# Editing a minibinder against a Planctomycetota acyl-CoA thioesterase

The target is an acyl-CoA thioesterase from a Planctomycetota bacterium.

Target sequence: MGLLHHANYLIYFEQGRTELLRSSGYSYKDLEDQGYLLVLTKIEVRYRSPARYDDLLTLRTSTLRTTAARIDHGYELSREGVLVAEGSSTLACVDRDGKVQVLPEFLRGAD

Starting binder sequence: QREERRPRVVPYFVYTERRNGGRVTVLYVVSVMVRDPNEIELRLRRVDMTPEEAARFRRELRAAAR

The predicted pose of the binder on its target:
């Protein structure tokens, strides 16, 4: 039995936000094909308790806020109801030249 | 009677590698549940297997997706 390496949590978070976008009918690849590149500009993780390699983990991924050009996501990773890690991230939308641009309309919040 | 025709959660492969002795560690998504347009829940686990088992597992999961 070994402990789960902390870098794996970032992999899990990425899967969460990938599936969240996919649930809306889109993929990051589809957006990239349309010229919308979503780049990670910030990631925060707070480690609460250890997890083991073979634990069954539950990851909740939420959209926290969306601005004209950014999306903030929240993450909660747990094992049997016990919080293992939590975090947040910011994606910024850029064009193929790396310049910040507004998100596709379906991703922008109504606020 | 069967449940409603809601989207089925289908396990799929996310791969992370490396164990001593020629085995690999596979990360896969056990289930996905959409809570609402802004929230999703994934259940994830890791399983150690041989590279051959991992390759077969990946193919079977991809073939079964949808």
């Amino acid at each position: 039995m070994g402990l789960l390496h902390h870098a794996n949590y970032l992999i899990y978070f990425e899967q969460g936000r990938t599936e969240l976008l996919r649930s809306s009918g889109y993929s990051y690849k589809d957006l990239e094909d349309q010229g919308y590149l979503l780049v990670l500009t910030k990631i925060e993780v707070r480690y609460r308790s250890p997890a083991r390699y073979d634990d069954l983990l539950t990851l909740r991924t939420s959209t926290l806020r969306t601005t004209a050009a950014r999306i903030d996501h929240g993450y909660e990773l747990s094992r049997e109801g016990v919080l293992v890690a939590e975090g947040s991230s910011t994606l910024a939308c850029v064009d193929r030249d790396g310049k910040v641009q507004v998100l596709p309309e379906f991703l922008r919040g109504a606020d | 009677q069967r449940e409603e025709r809601r989207p089925r959660v289908v396990p799929y492969f996310v791969y992370t590698e490396r164990r001593n002795g020629g085995r690999v560690t596979v990360l896969y998504v056990v289930s996905v549940m959409v809570r609402d347009p802004n929230e999703i829940e994934l259940r994830l686990r890791r399983v150690d297997m041989t590279p051959e088992e991992a390759a077969r597992f990946r193919r079977e999961l991809r073939a079964a997706a949808r």

All structures and binding outcomes described here are computational predictions, not measurements.

## Design 1: I40F, L42M and R45Q

The reference, meaning the best design so far, is initially the starting binder. These edits fall on its third strand, whose backbone pairs with the target. Ile40 touches target Glu19 and Leu20, Leu42 touches target Gln15, Gly16 and Glu19, and Arg45 meets target Asp54 and Leu56.

If the binder takes on all three, its predicted engagement is severely impaired. No reliable bound structure emerges. Phenylalanine may crowd the target helix, but the edits cannot be separated.

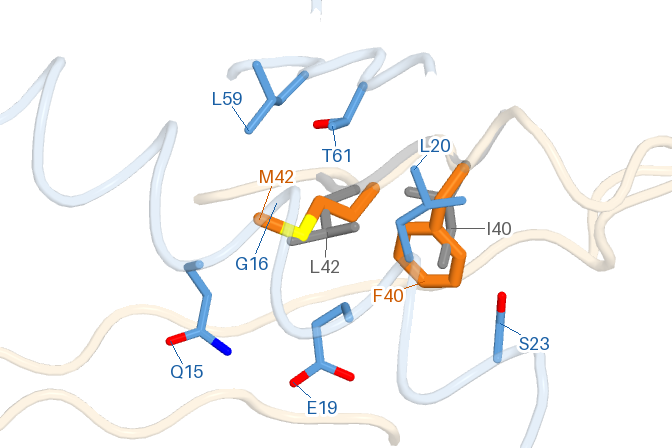
L42M and I40F near target Gln15, Gly16, Glu19 and Leu20, with old side chains gray, new ones orange and target residues blue. In every panel, a dashed line is a polar contact in that particular model; the text goes by what most predictions agree on, which may be fewer bonds.

## Design 2: R35A

Binder Arg35 lies close to another positive charge, target Arg60. The predicted effect of R35A is neutral, and the reference stands. Alanine makes no lasting contact, while binder Glu39 gains a hydrogen bond to target Ser62. The repulsion apparently costs little.

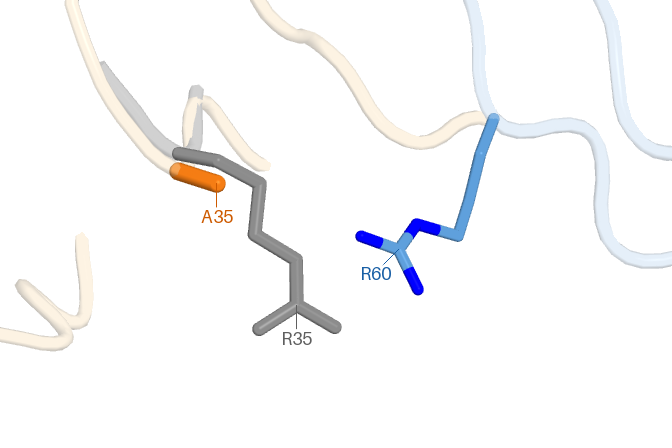
R35A beside target Arg60.

## Design 3: T16Q, N38S, I40Y and L42D

Binder Thr16 has no stable contact, Asn38 pairs through its backbone with target Thr63, and Ile40 and Leu42 face the target helix.

This design is a large predicted regression from the reference, and its placement is uncertain. Burying an aspartate near target Glu19 would be costly, as might fitting in a tyrosine, though neither is tested alone.

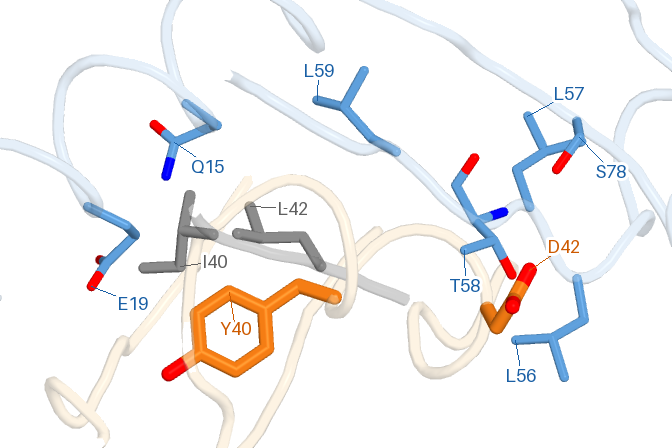
I40Y and L42D laid onto the earlier design's pose, with target Gln15, Glu19, Leu57 and Leu59.

## Design 4: L42Q

Binder Leu42 rests against target Gln15, Gly16 and Glu19 while its backbone bonds to target Leu59. Taken alone, L42Q is expected to bind far less tightly than the reference.

The model finds no convincing complex. Glutamine could make the same backbone bond, so the loss probably reflects a polar amide replacing a hydrophobic side chain in a sheltered site. This edit also casts suspicion on the earlier methionine and aspartate.

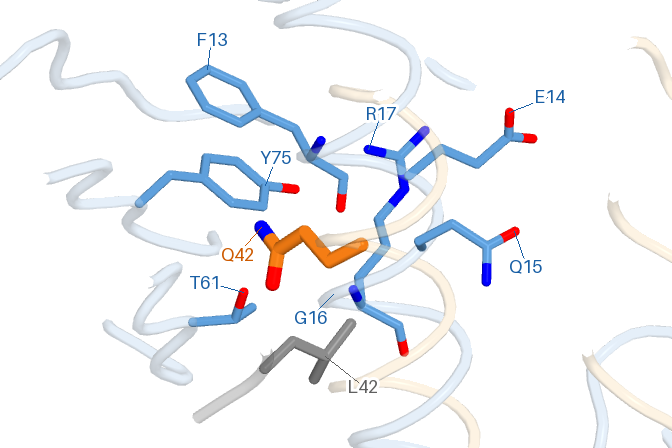
L42Q laid onto the earlier design's pose, with target Gln15, Gly16 and Thr61.

## Design 5: E39A

Binder Glu39 forms a salt bridge with target Arg60. Under E39A, the predicted interface becomes neither stronger nor weaker, and the reference is kept. Alanine touches target Ser62, and binder Val34 loses target Ser23. The salt bridge seems dispensable, perhaps because water competes for both charges.

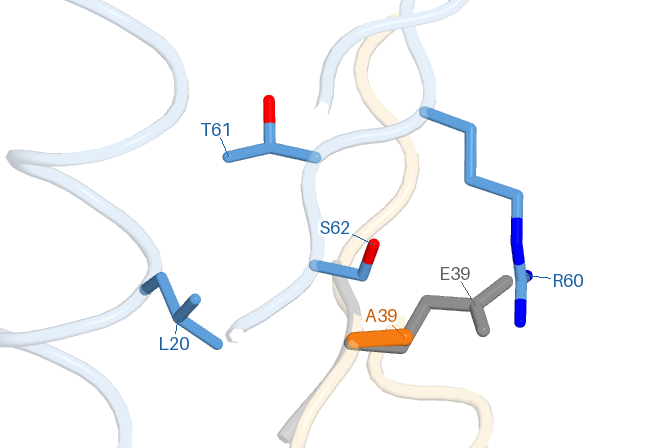
E39A with target Arg60, Thr61 and Ser62.

## Design 6: L27I, R35M, L44I and R45I

Binder Leu27 and Leu44 both touch target Tyr12, and Leu44 also reaches target Leu59. Binder Arg35 neighbors target Arg60, and Arg45 hydrogen-bonds to the backbone of target Asp54.

The combination is predicted to be unfavorable for binding and yields no dependable structure. Isoleucine branches nearer the backbone than leucine and cannot reproduce arginine's hydrogen bond, so either shape or lost polarity could be responsible.

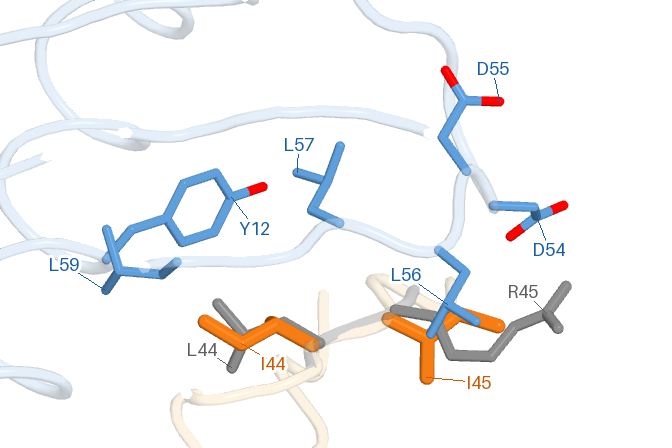
L44I and R45I with target Tyr12, Asp54, Leu56 and Leu59.

## Design 7: I40V

Binder Ile40 touches target Glu19 and Leu20 and pairs with the backbone of target Thr61. If the binder takes on I40V, its engagement is predicted to be preserved, leaving the reference unchanged.

Valine keeps these contacts, while binder Val32 reaches target Glu19 and binder Glu39 reaches target Ser62. Isoleucine's extra carbon appears unnecessary.

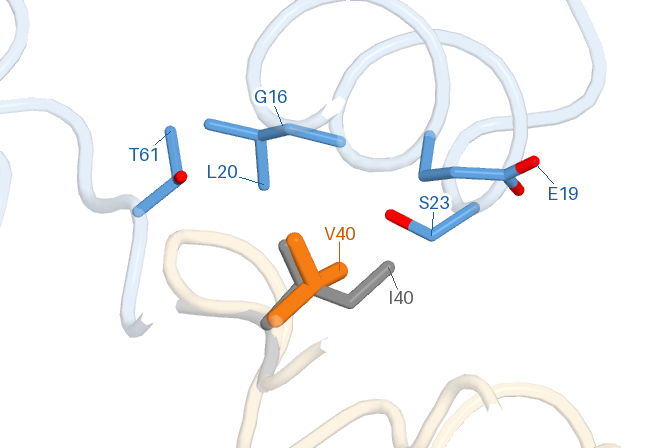
I40V with target Glu19, Leu20 and Thr61.

## Design 8: N20P, I40V and R46M

Here I40V is joined by edits to binder Asn20, a loop residue without stable target contact, and Arg46, which touches target Leu4 and Tyr53 and hydrogen-bonds to target Asn8.

The predicted effect is favorable, and this design becomes the reference. Met46 lies against target Leu4, Asn8, Tyr12 and Tyr53 and adds a backbone bond to target Asp54, extending the strand pairing. A flexible, uncharged side chain plausibly suits this largely hydrophobic patch. Since I40V alone is neutral, R46M is the likeliest contributor, although Pro20 could help by stiffening its loop.

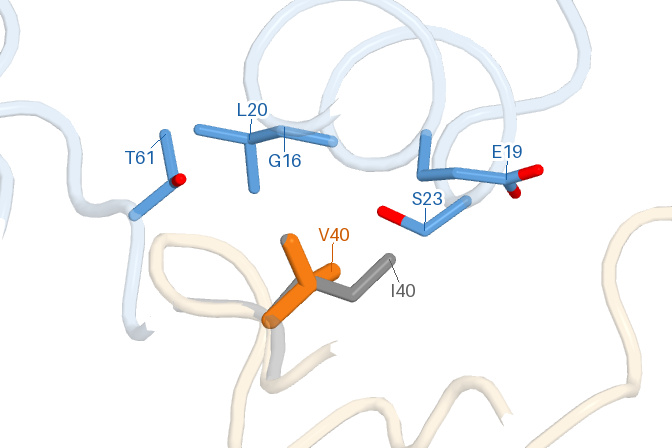
I40V with target Gly16, Glu19, Leu20 and Ser23.

## Design 9: R2N, N38H, L44K and R45H

Binder Arg2 makes no lasting contact, and Asn38 pairs with target Thr63. Leu44 sits among target Tyr12, Leu57 and Leu59, while Arg45 now forms a salt bridge with target Asp54.

The model predicts a large regression from the reference and cannot place the binder with confidence. Lysine would bring charge into hydrophobic surroundings, and histidine would probably forfeit the salt bridge. Either could contribute.

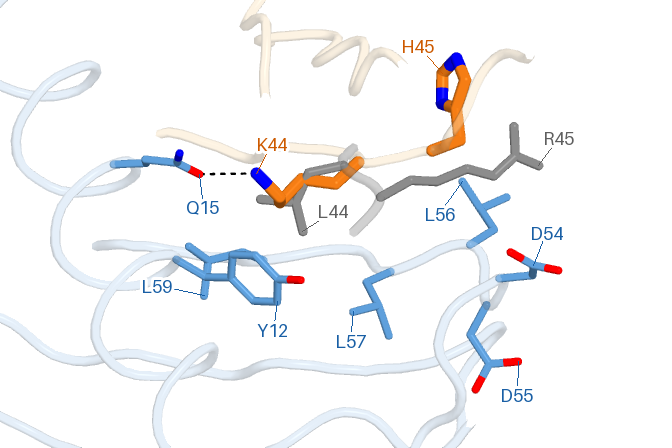
L44K and R45H with target Tyr12, Asp54, Leu56 and Leu57.

## Design 10: R2Y, R8Y and D48M

Binder Arg2 has no steady partner, Arg8 forms a salt bridge with target Glu19, and Asp48 touches target Tyr53. This variant is expected to bind about as tightly as the reference, which is retained.

Tyr2 finds no partner, Tyr8 only grazes target Glu19, and Met48 keeps the contact with target Tyr53. Either the edits matter little or their effects cancel.

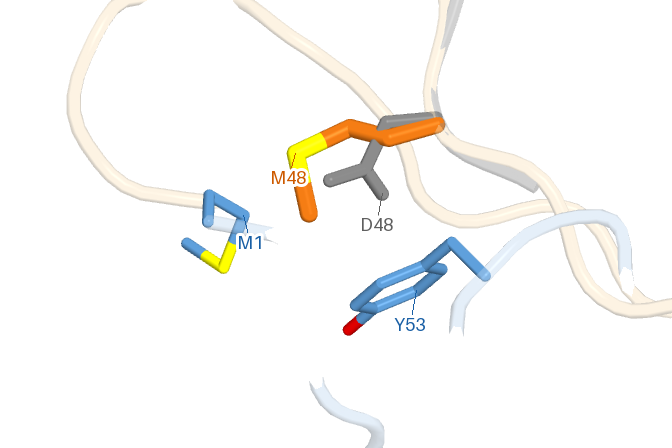
D48M with target Met1 and Tyr53.

## Design 11: L44A

Binder Leu44 touches target Tyr12, Leu57 and Leu59. Under L44A, the modelled interface is about as strong as before, so the edit is not adopted here.

Alanine gives up the side-chain packing but keeps its backbone bond to target Leu57. The backbones of Ala44 and Met46 now hydrogen-bond to target Tyr12, and binder Leu27 reaches target Gln15, although binder Val47 loses target Asp54. The new contacts may offset those lost.

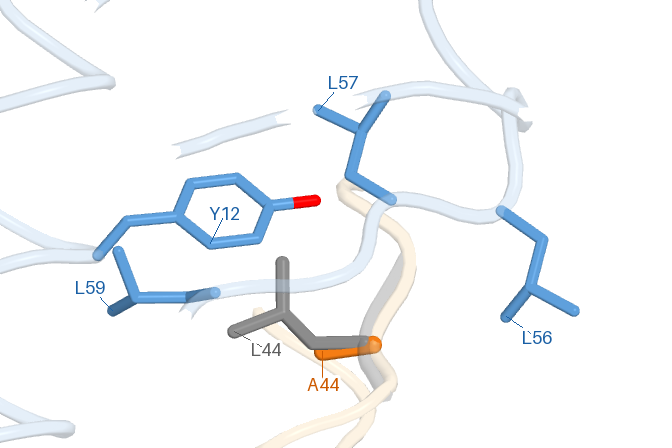
L44A with target Tyr12, Leu57 and Leu59.

## Design 12: V9R

Binder Val9 sits in a loop with no stable target contact. V9R is predicted to be neutral for binding and is not carried forward.

Arginine also finds no partner, which probably explains the result. Elsewhere, binder Val30 gains target Leu56, while binder Glu41 loses its salt bridge with target Arg60 and binder Leu44 loses target Leu59.

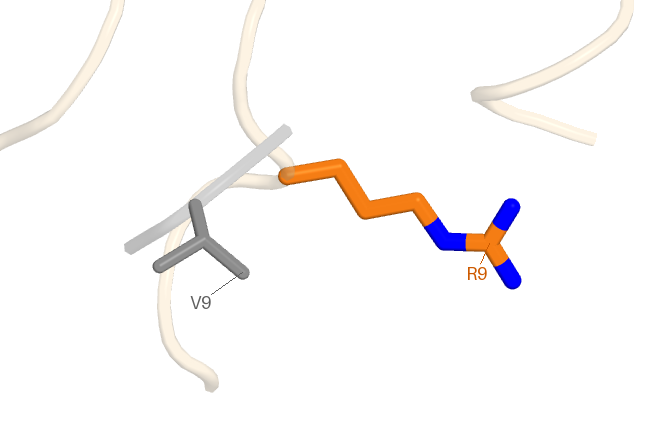
V9R, with the old binder laid onto the new pose and no target residue close enough to draw.

## Design 13: Y12W, E41S and L44R

Binder Tyr12 hydrogen-bonds to target Gln15 and Glu19, Glu41 meets target Thr58 and Arg60, and Leu44 adjoins the target's own Tyr12. If the binder takes on these edits, its engagement is expected to be greatly impaired.

No trustworthy structure results. Tryptophan lacks the tyrosine hydroxyl, serine cannot form a salt bridge, and arginine brings bulk and charge to position 44. Their separate costs are unknown.

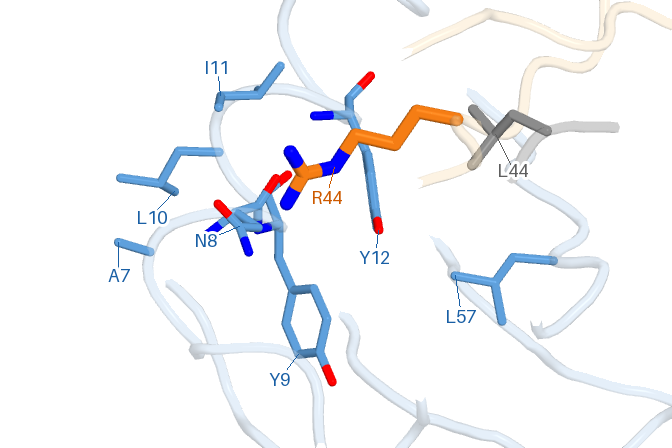
L44R laid onto the earlier design's pose, with target Asn8, Ile11, Tyr12 and Leu57.

## Design 14: F13L, T16V, R35L and L44A

Binder Phe13 and Thr16 make no steady target contacts, Arg35 lies against target Arg60, and Leu44 touches target Tyr12, Leu57 and Leu59. The predicted effect of the four edits is favorable, making this the new reference.

Val16 and Met46 now touch target Ile11. Leu13 has no partner, Leu35 only brushes target Arg60, and Ala44 repeats its earlier backbone bonds. Some contacts go, including that of binder Leu42 with target Gly16. As L44A and R35A are each neutral alone, hydrophobic packing by Val16 is an attractive explanation, but no variant isolates it.

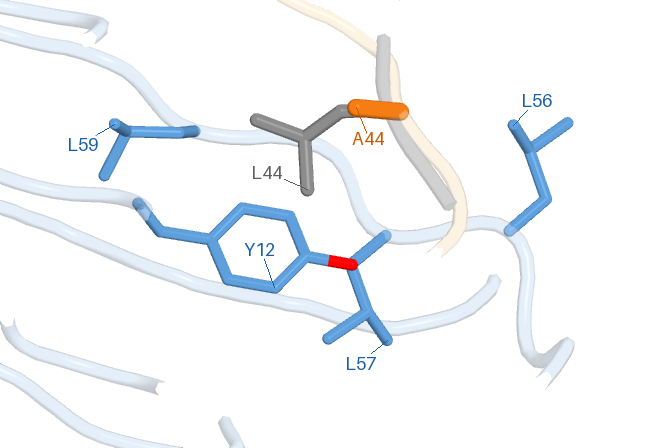
L44A with target Tyr12, Leu56, Leu57 and Leu59.

## Design 15: L27S, E39S and A44V

Binder Leu27 touches target Tyr12 and Gln15, Glu39 meets target Arg60 and Ser62, and the Ala44 backbone bonds to target Tyr12 and Leu57. This design is a predicted regression from the reference.

Ser27 loses target Gln15, and Ser39 loses the salt bridge. Val44 touches target Tyr12 but no longer hydrogen-bonds to it. Binder Val16 and Met46 both leave target Ile11, though binder Tyr15 reaches it. Given the neutral E39A, a smaller residue at 27 or a branched one at 44 seems the likelier cause.

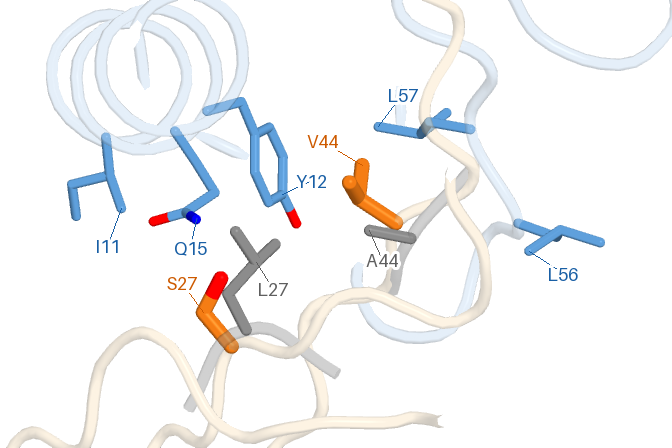
A44V and L27S with target Ile11, Tyr12, Gln15 and Leu57.

## Design 16: D48V

Binder Asp48 makes only slight contact with target Tyr53. Taken alone, D48V is predicted to bind more tightly than the reference, and it takes over that role.

Valine settles against target Tyr53, while binder Val47 loses target Asp54. A compact, strand-favoring side chain probably suits the aromatic ring better than a carboxylate. Hydrophobicity alone may not suffice, since D48M brought no predicted gain, albeit alongside other edits.

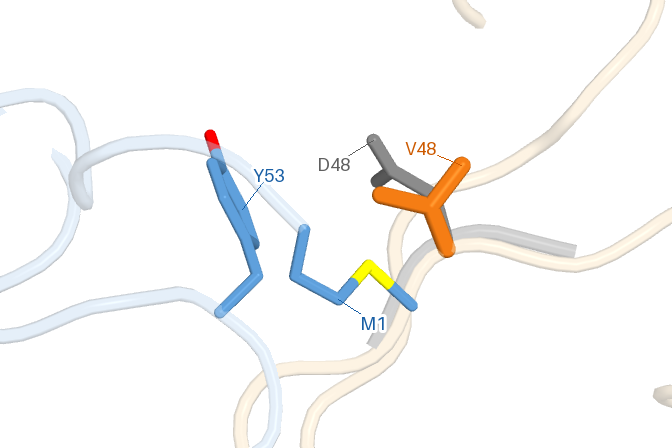
D48V with target Met1 and Tyr53.

## Design 17: Y12R, A44E, R45N and M46L

Binder Tyr12 hydrogen-bonds to target Gln15 and Glu19, and Ala44 pairs with target Leu57. Arg45 engages target Asp54 and Leu56, and Met46 spans the patch from target Leu4 to Tyr53. Under these edits, the predicted interface becomes much weaker.

Arg12 forms a salt bridge with target Glu19 but loses target Gln15 and approaches the positive target Arg22. Glu44 places charge against target Tyr12, Asn45 loses the salt bridge and target Leu56, and Leu46 misses target Ile11 and Tyr53. The strand pairing survives, suggesting that it cannot compensate for poorly matched side chains.

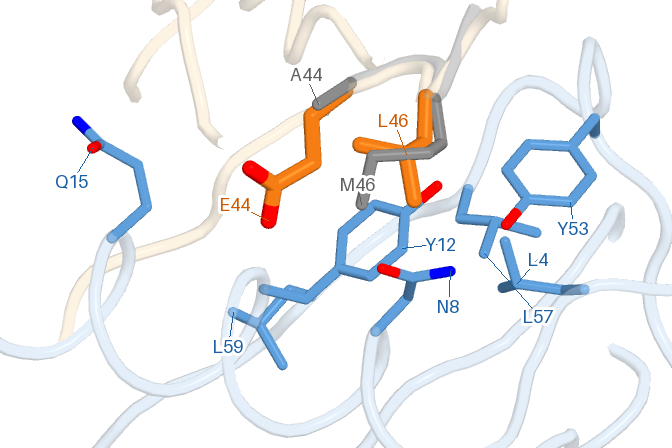
M46L and A44E with target Leu4, Asn8, Tyr12, Tyr53 and Leu57.

## The final design

Design 16 is the best overall, with a confidently modelled interface and far better predicted binding than the start. It carries F13L, T16V, N20P, R35L, I40V, L44A, R46M and D48V.

Final binder sequence: QREERRPRVVPYLVYVERRPGGRVTVLYVVSVMVLDPNEVELRARMVVMTPEEAARFRRELRAAAR

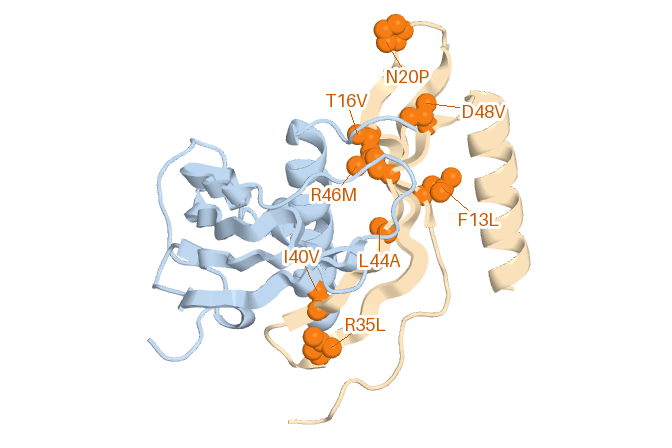
The final complex, with the target pale blue, the binder pale orange and side chains that differ from the start as orange spheres.

## What the predictions favor

The predictions favor a binder strand whose residues 38, 40, 42, 44 and 46 pair with the backbones of target Thr63, Thr61, Leu59, Leu57 and Asp54. Along it, they favor isoleucine or valine at 40, leucine at 42, alanine or leucine at 44, methionine at 46, and valine at 48 against target Tyr53. Single edits support the choices at 40, 42, 44 and 48, whereas the case for Met46 rests on combinations.

With similarly indirect support, they favor binder Val16 against target Ile11, Leu27 against target Tyr12, Arg45 beside target Asp54, and binder Tyr12 bonded to target Gln15 and Glu19. The charges at binder positions 35 and 39 appear optional.

The clearest thing to avoid is a polar replacement for Leu42. Aromatic residues at 40 and charged or β-branched residues at 44 are also suspect, though they appear only among several edits in designs predicted to bind less well.